# Mutational analysis of a minibinder against a PIN family protein

The binder covers a mostly helical surface of a putative PIN family toxin, part of a toxin-antitoxin system from Bacteroidota. Leucine and methionine side chains form a nonpolar patch there, bordered by polar and charged residues. The binder has 76 residues and lays two helices against it.

Target sequence: MKNKFFVFDTNTLISASIAYTSNPKKAVDKARRVGKLLFSNETLNELSLVLMRRKFDKYISLEDRLVYLQRVEKEATIRVTTSNFTDCRDVKDNIFLNLAFDWNAECIISGDTDLLILNPFKEIPIITPTQFLEQYS

Starting binder sequence: NREYKRKQIKILREILDLFLERRAAVLAKYKSSNDDDDDDDDDDDDDDDDEVARFLRLFEIIYNILKRRLERLQAQ

A model of the two together, with the target as the first chain:
């Protein structure tokens, strides 16, 4: 049986960590049920760095952020990328395109307009958490 | 390739340093709040000790995961 890979952008993963009943949270949980969350070293490093920012101290305890990161590290499928796409307006977001393309992700889940306008990217859907929940049942 | 690896190593070192700073800040703050005199109450103050211990265990798990990731990149 072929494993399904799903790529989430960093902001969607952070939104999922903040709210118990948000569409980002539901989308991440669903992706874990039907396949695997796909990461590269770049995307894991970005998530780790962003989760440690002091601006989140008022909203989520450091302990809860560490619990979330531990779960991500335990469940992540980690892959090395070789592509160097430049399609994104924000250069940092190209890491998600590289990852999804190199490892044949089912889709990229993001709320970022700069990623969403590229949908579909080389036949890979780039869709919102709400769209993901509607399409993958 | 070498530039990709150098960049990831640099980022991981920065993350590990940030983790240590955050641990030190939490421990210093918690230690300051627990320096009360004549505290022999049996109430929920044990929750703070359990919380610190749980935090330290969780921190060590994550720190070691990141450190192993760094070591793998350095060995490539």
């Amino acid at each position: 049986m072929k494993n399904k890979f799903f790529v989430f952008d960093t902001n969607t993963l952070i939104s999922a960590s903040i709210a118990y009943t948000s569409n980002p949270k539901k989308a991440v949980d669903k992706a874990r049920r039907v396949g695997k969350l796909l990461f590269s070293n770049e995307t894991l490093n970005e998530l780790s760095l962003v989760l440690m920012r002091r601006k989140f101290d008022k909203y989520i305890s450091l302990e809860d952020r560490l619990v979330y990161l531990q779960r991500v590290e335990k469940e992540a499928t980690i892959r090395v990328t070789t592509s160097n796409f430049t399609d994104c307006r924000d250069v940092k977001d190209n890491i998600f395109l590289n990852l999804a393309f190199d490892w044949n992700a089912e889709c990229i889940i993001s709320g970022d307009t700069d990623l969403l306008i590229l949908n579909p990217f080389k036949e890979i859907p780039i869709i919102t958490p709400t769209q993901f929940l509607e399409q993958y049942s | 390739n070498r530039e990709y690896k150098r960049k990831q190593i640099k980022i991981l070192r920065e993350i590990l340093d940030l983790f240590l700073e955050r641990r030190a800040a939490v421990l210093a703050k918690y230690k300051s709040s627990n320096d009360d005199d004549d505290d022999d109450d049996d109430d929920d103050d044990d929750d703070d000790d359990d919380e610190v211990a749980r935090f330290l265990r969780l921190f060590e798990i994550i720190y070691n995961i990141l450190k192993r990731r760094l070591e793998r990149l350095q060995a490539q």

No binding was measured; all structures and outcomes are computational predictions. Every mutation is in the binder, and each variant is built from and compared with the template, the best design up to that point.

## p.Phe19His

With p.Phe19His, the binder likely ranks far above the template. In the binder's first helix, Phe19 touches target Met52 and Leu66, whereas the smaller, more polar histidine touches only Met52. In the second helix, binder Arg69 gains a hydrogen bond to target Asn41, and binder Leu73 meets the same residue. The benefit may therefore come from a slight resettling of the helices. The mutation is carried forward.

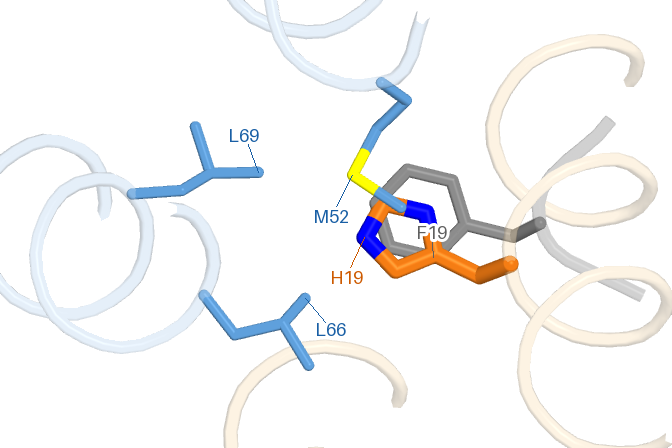
The p.Phe19His site beside target Met52, Leu66 and Leu69, with the old side chain gray, the new one orange and target residues blue. Here and below, any dashes link polar atoms that lie close in one sampled model; a bond that most other predictions lack is treated as absent in the text.

## p.Ile62Tyr and p.Ile65Met

Predicted binding improves with p.Ile62Tyr and p.Ile65Met, both in the second helix. Tyr62 keeps the isoleucine's contacts with target Leu66 and Gln70, reaches target Leu69 and hydrogen-bonds to target Ser48. A ring tipped with a hydroxyl plausibly suits this junction of nonpolar and polar surface. Binder Met65 adds target Gln70 to the existing contact with target Glu73. The individual contributions are unresolved, and both mutations enter the template.

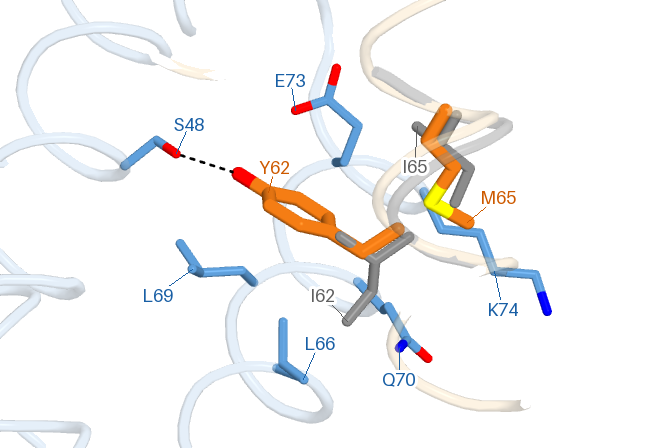
Binder p.Ile62Tyr and p.Ile65Met near target Ser48, Leu66, Leu69, Gln70 and Glu73.

## p.Phe55Leu and p.Arg69Ser

The model indicates that p.Phe55Leu with p.Arg69Ser greatly weakens the interface, leaving the binder without a reliable placement. In the template's second helix, Phe55 rests against target Leu62, Glu63 and Leu66. Binder Arg69 hydrogen-bonds to target Asn41 and Asn45, lies along Leu44 and forms a salt bridge with Glu73. Serine is too short to span that network, although either mutation could contribute. The template stands.

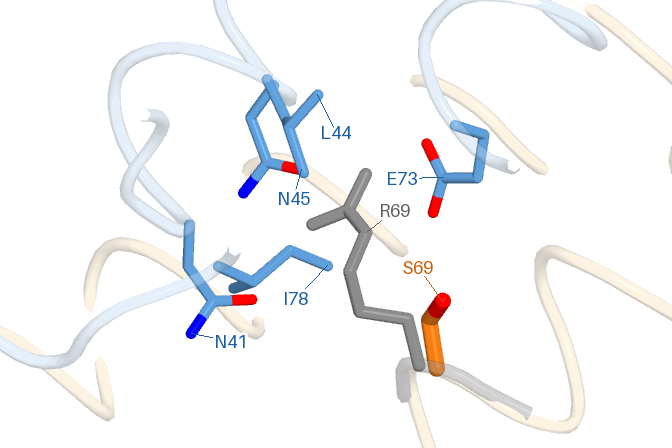
Binder p.Arg69Ser, overlaid on the template pose, with target Asn41, Leu44, Asn45 and Glu73.

## p.Gln8Asn, p.Leu66Val and p.Arg69Thr

Once p.Gln8Asn, p.Leu66Val and p.Arg69Thr are introduced, the predicted interaction weakens sharply and the binding mode becomes uncertain. In the template, first-helix Gln8 touches target Glu42 and hydrogen-bonds to Asn45, while binder Leu66 only grazes target Glu73. Shortening both Gln8 and Arg69 may deprive target Asn45 of its partners. None of the mutations is kept.

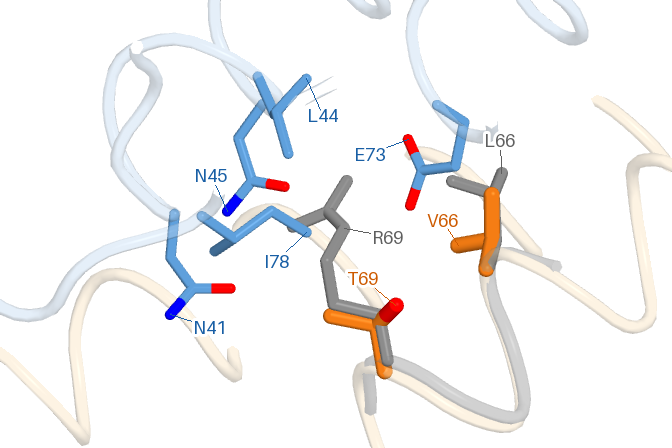
Binder p.Arg69Thr and p.Leu66Val, overlaid on the template pose, near target Asn41, Asn45 and Glu73.

## p.Arg22Met and p.Arg54Lys

The variant carrying p.Arg22Met and p.Arg54Lys is expected to bind less tightly than the template. First-helix Arg22 forms a salt bridge with target Asp57 and a hydrogen bond to the backbone of target Met52, despite lying near the positive target residues Arg54 and Arg65. Methionine touches target Met52 and Leu62 but makes neither polar bond, which may explain the decline. Binder position 54, in the second helix, loses a marginal contact with target Glu63. The pair is discarded.

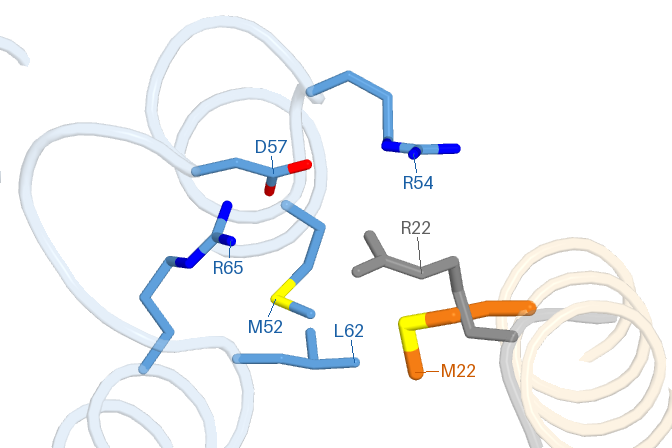
Binder p.Arg22Met among target Met52, Arg54, Asp57, Leu62 and Arg65.

## p.Arg69Glu

With p.Arg69Glu, the binder likely ranks far below the template, and the model cannot place it with confidence. Glutamate cannot donate the arginine's hydrogen bonds to target Asn41 and Asn45, and it would face a like charge in target Glu73. This mutation alone suffices to destabilize the modelled complex, so Arg69 stays.

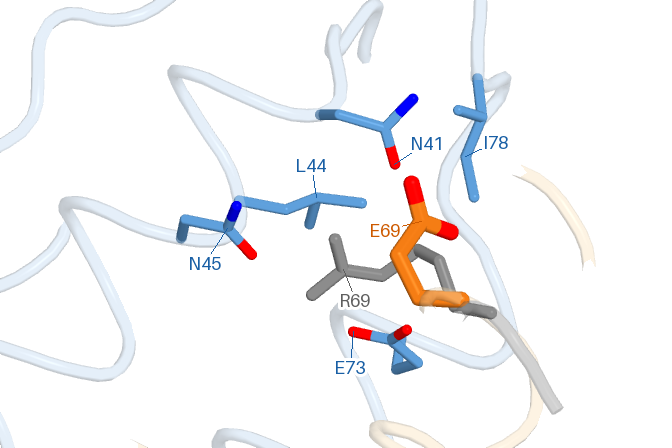
Binder p.Arg69Glu, overlaid on the template pose, with target Asn41, Asn45 and Glu73.

## p.Arg22Tyr

Predicted binding suffers with p.Arg22Tyr. Tyrosine preserves the hydrogen bond to the backbone of target Met52 but loses the salt bridge with Asp57 and the contacts with target Arg54 and Leu62. The hydrogen bond alone appears insufficient at this highly charged edge. The template is unchanged.

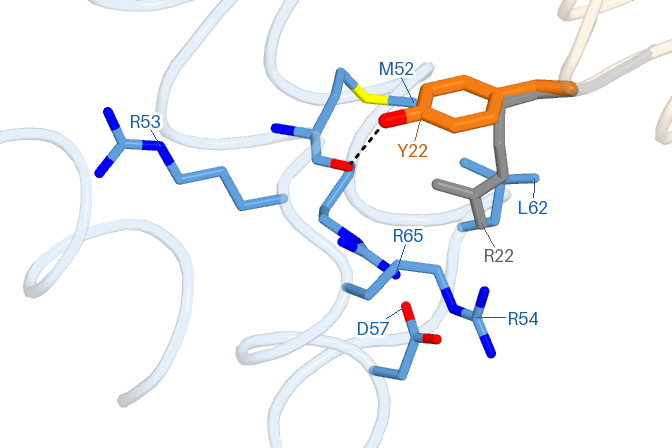
Binder p.Arg22Tyr near target Met52, Arg54, Asp57 and Leu62.

## p.Ile11Val, p.Leu58His and p.Arg69Met

According to the model, p.Ile11Val, p.Leu58His and p.Arg69Met together severely weaken the interface, and no dependable arrangement emerges. In the template, first-helix Ile11 meets target Asn45, and second-helix Leu58 covers target Glu63, Leu66 and Val67. Methionine at binder position 69 offers length without arginine's charge or hydrogen-bond donors. That is a plausible cause, though the other mutations may add to it. The variant is dropped.

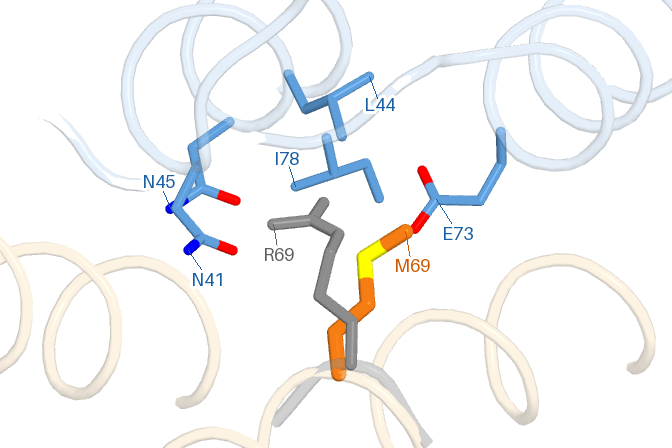
Binder p.Arg69Met, overlaid on the template pose, with target Asn41, Leu44, Asn45 and Glu73.

## p.Ile15His, p.Arg54Leu and p.Phe55Leu

After p.Ile15His, p.Arg54Leu and p.Phe55Leu are introduced, the computed interaction weakens greatly, with no well-defined complex. First-helix Ile15 sits against target Asn45, Ser48 and Leu49, where a polar ring may fit poorly. The leucines remove a charge near target Glu63 and an aromatic ring from target Leu62 and Leu66. These effects cannot be separated, and the template is retained.

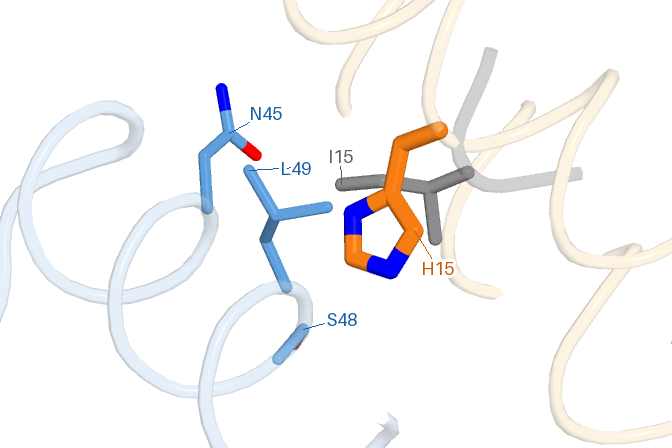
Binder p.Ile15His beside target Asn45, Ser48 and Leu49.

## p.Leu12Ile, p.Leu58Ala and p.Leu73Val

The variant with p.Leu12Ile, p.Leu58Ala and p.Leu73Val is predicted to bind more tightly than the template. Ala58 gives up target Glu63 and Val67 but keeps the contact with target Leu66 and a backbone hydrogen bond with Gln70. Binder position 12 remains marginal to target Asn45, and binder Val73 only brushes Asn41. Elsewhere, binder Gln8 reaches target Asn41 and binder Tyr62 reaches target Glu73. Smaller side chains may let the helices seat differently, but the contacts do not clearly explain the gain. This variant becomes the template.

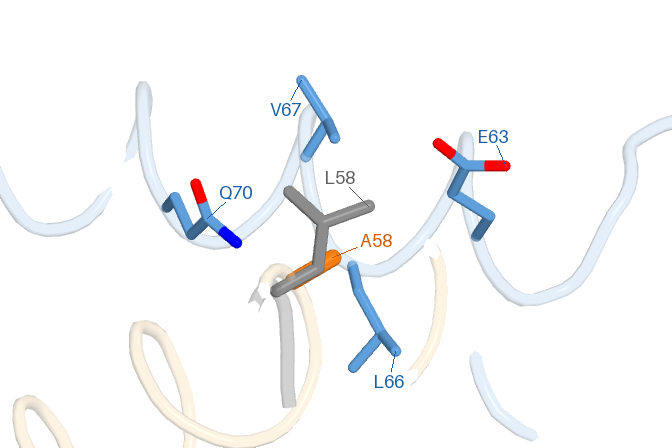
Binder p.Leu58Ala near target Glu63, Leu66, Val67 and Gln70.

## p.Arg22Glu and p.Phe55Leu

With p.Arg22Glu and p.Phe55Leu, the binder likely ranks alongside the template. Glu22 loses the bonds to target Asp57 and Met52 but forms a salt bridge with target Arg54, suggesting that this edge accepts either charge. Binder Leu55 keeps target Leu62 and trades target Leu66 for Glu63, while binder Phe59 now meets both target leucines and may compensate. With no clear advantage, the pair is not adopted.

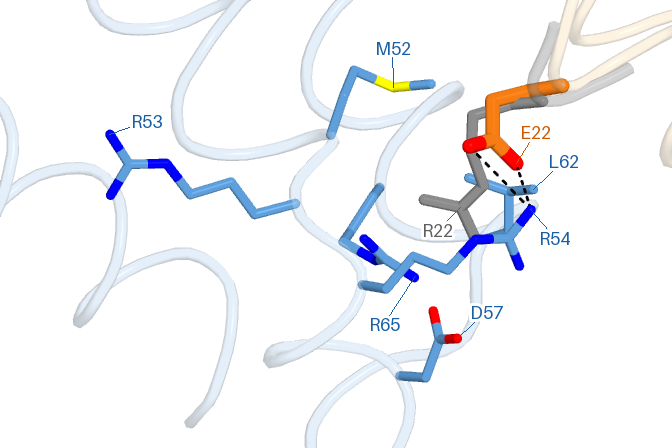
Binder p.Arg22Glu among target Met52, Arg54, Asp57 and Arg65.

## p.Leu20Ile, p.Arg22Glu and p.Phe59Ile

Modelled binding suffers badly with p.Leu20Ile, p.Arg22Glu and p.Phe59Ile, and the binder's position is unresolved. In the template, first-helix Leu20 has no persistent target contact and second-helix Phe59 only skims target Leu66. Glu22 is tolerated in the preceding variant, so suspicion falls on the isoleucines or the combination. Their branching near the backbone might disturb the binder's own helical packing. The template stands.

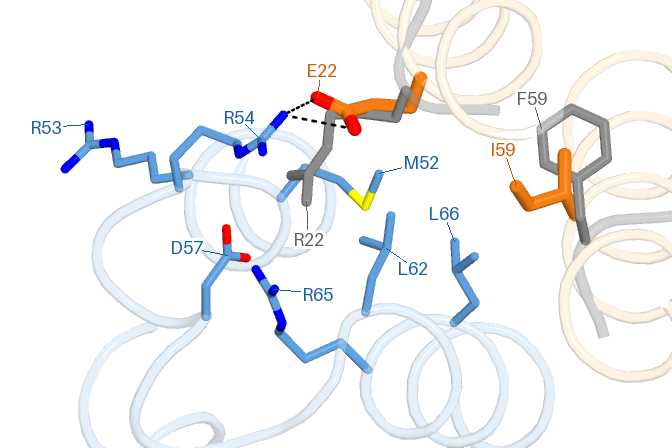
Binder p.Arg22Glu and p.Phe59Ile with target Arg54, Asp57, Leu62 and Leu66.

## p.Arg54Gln and p.Arg69Lys

The model suggests that p.Arg54Gln with p.Arg69Lys greatly weakens the interface, yielding no trustworthy placement. In the current template, binder Arg54 forms a salt bridge with target Glu63, which neutral glutamine cannot reproduce. Lysine keeps the charge at binder position 69 but lacks arginine's broad guanidinium group. Either loss could matter, and neither mutation is kept.

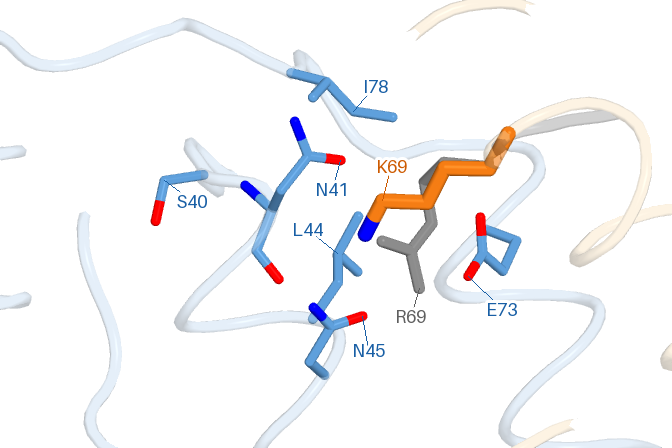
Binder p.Arg69Lys, overlaid on the template pose, with target Asn41, Leu44, Asn45 and Glu73.

## p.Arg69Lys

Once p.Arg69Lys is introduced alone, the predicted interaction weakens sharply. Lysine retains the salt bridge with target Glu73 but loses the hydrogen bonds to Asn41 and Asn45 and the contact with Leu44. Binder Tyr4 and Gln8 also lose their packing against target Glu42. Charge alone thus seems inadequate, and the arginine may help hold both helices in register. Arg69 is retained.

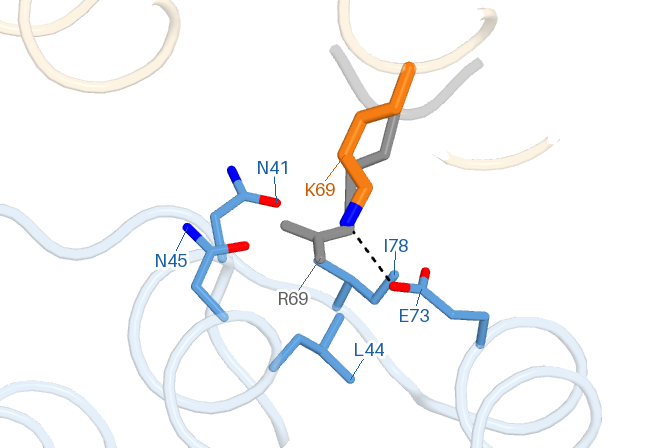
Binder p.Arg69Lys near target Asn41, Leu44, Asn45 and Glu73.

## p.Ile11Phe, p.Tyr62Val and p.Leu66Asn

The variant combining p.Ile11Phe, p.Tyr62Val and p.Leu66Asn is expected to bind far less tightly than the template, and its orientation is uncertain. Valine can match neither the tyrosine's hydrogen bond to target Ser48 nor its broad coverage. Phenylalanine may crowd target Asn45, and asparagine at binder position 66, a marginal contact, is a poor helix former. No single cause is isolated, and the variant is discarded.

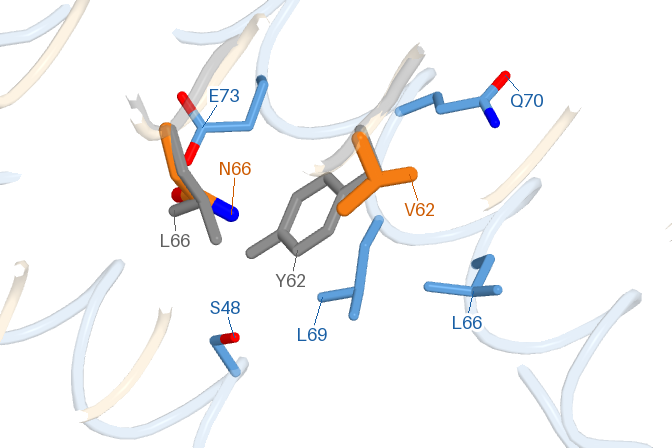
Binder p.Tyr62Val and p.Leu66Asn, overlaid on the template pose, near target Ser48, Leu66, Leu69 and Gln70.

## p.Phe59Met and p.Gln76Tyr

With p.Phe59Met and p.Gln76Tyr, the binder likely ranks far below the template. Both new side chains firm up faint contacts, Met59 with target Leu66 and the terminal Tyr76 with target Val80. However, binder Phe55 and Ala58 lose target Leu66, and binder Tyr62 loses target Glu73. The second helix may shift, although the contacts explain the size of the decline poorly. The template is unchanged.

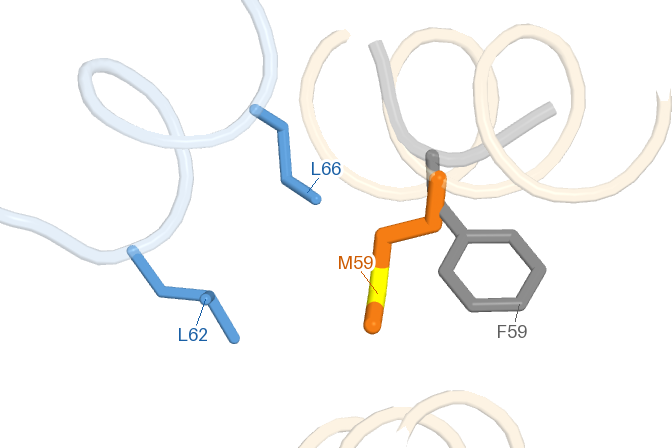
Binder p.Phe59Met beside target Leu62 and Leu66.

## p.Ala58Val, p.Ile61Met and p.Tyr62Leu

Predicted binding suffers greatly with p.Ala58Val, p.Ile61Met and p.Tyr62Leu, all in the second helix. Val58 gains target Glu63 but loses the backbone hydrogen bond with Gln70, while Met61 touches Gln70 as the isoleucine does. Binder Leu62 retains only target Leu66, forfeiting the hydrogen bond to Ser48, and binder Arg69 loses its bond to target Asn41. Removal of the tyrosine is a plausible but unisolated cause. None of the mutations is kept.

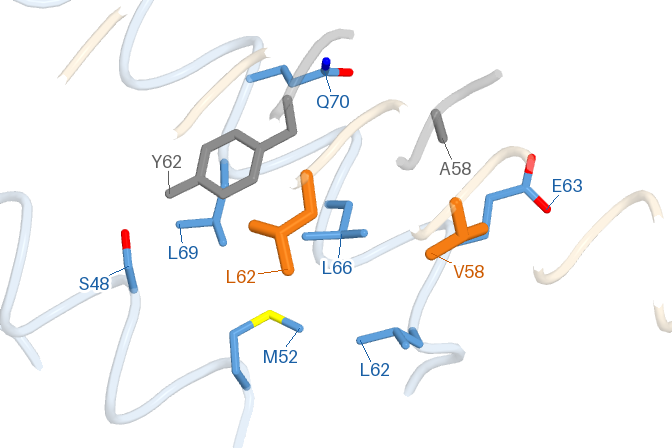
Binder p.Tyr62Leu and p.Ala58Val with target Ser48, Glu63, Leu66, Leu69 and Gln70.

## Final design and interface preferences

The best design carries p.Leu12Ile, p.Phe19His, p.Leu58Ala, p.Ile62Tyr, p.Ile65Met and p.Leu73Val. It is predicted to bind far better than the starting binder, with a confidently modelled interface.

Final binder sequence: NREYKRKQIKIIREILDLHLERRAAVLAKYKSSNDDDDDDDDDDDDDDDDEVARFLRAFEIYYNMLKRRLERVQAQ

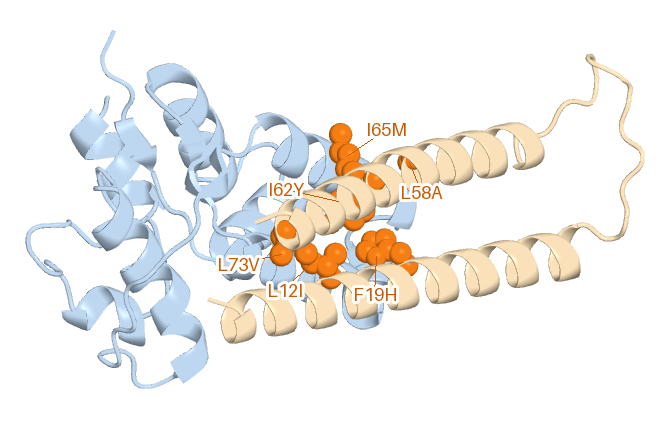
The final complex, with the target pale blue, the binder pale orange and side chains that differ from the start as orange spheres.

The predictions most clearly favor arginine at binder position 69, linking target Asn41, Asn45 and Glu73. Every variant replacing it fares far worse, even with lysine. Binder Tyr4, Gln8, Ile11 and Ile15 line the adjoining target surface from Glu42 to Leu49, though none is tested alone.

Around the nonpolar patch, the predictions favor histidine over phenylalanine at binder position 19, against target Met52. Tyrosine appears suited to binder position 62, where it covers target Leu66 and Leu69 while bonding to Ser48. Binder position 55 takes a hydrophobic side chain, alanine suffices at 58, and Ile61 and Met65 flank target Gln70. Binder position 22 seems to need a charge that pairs with target Asp57 or Arg54.

The predictions argue against losing binder Arg69 or placing a neutral residue at binder position 22. On evidence from combined mutations only, they also disfavor small aliphatic residues at binder position 62 and replacement of binder Phe59.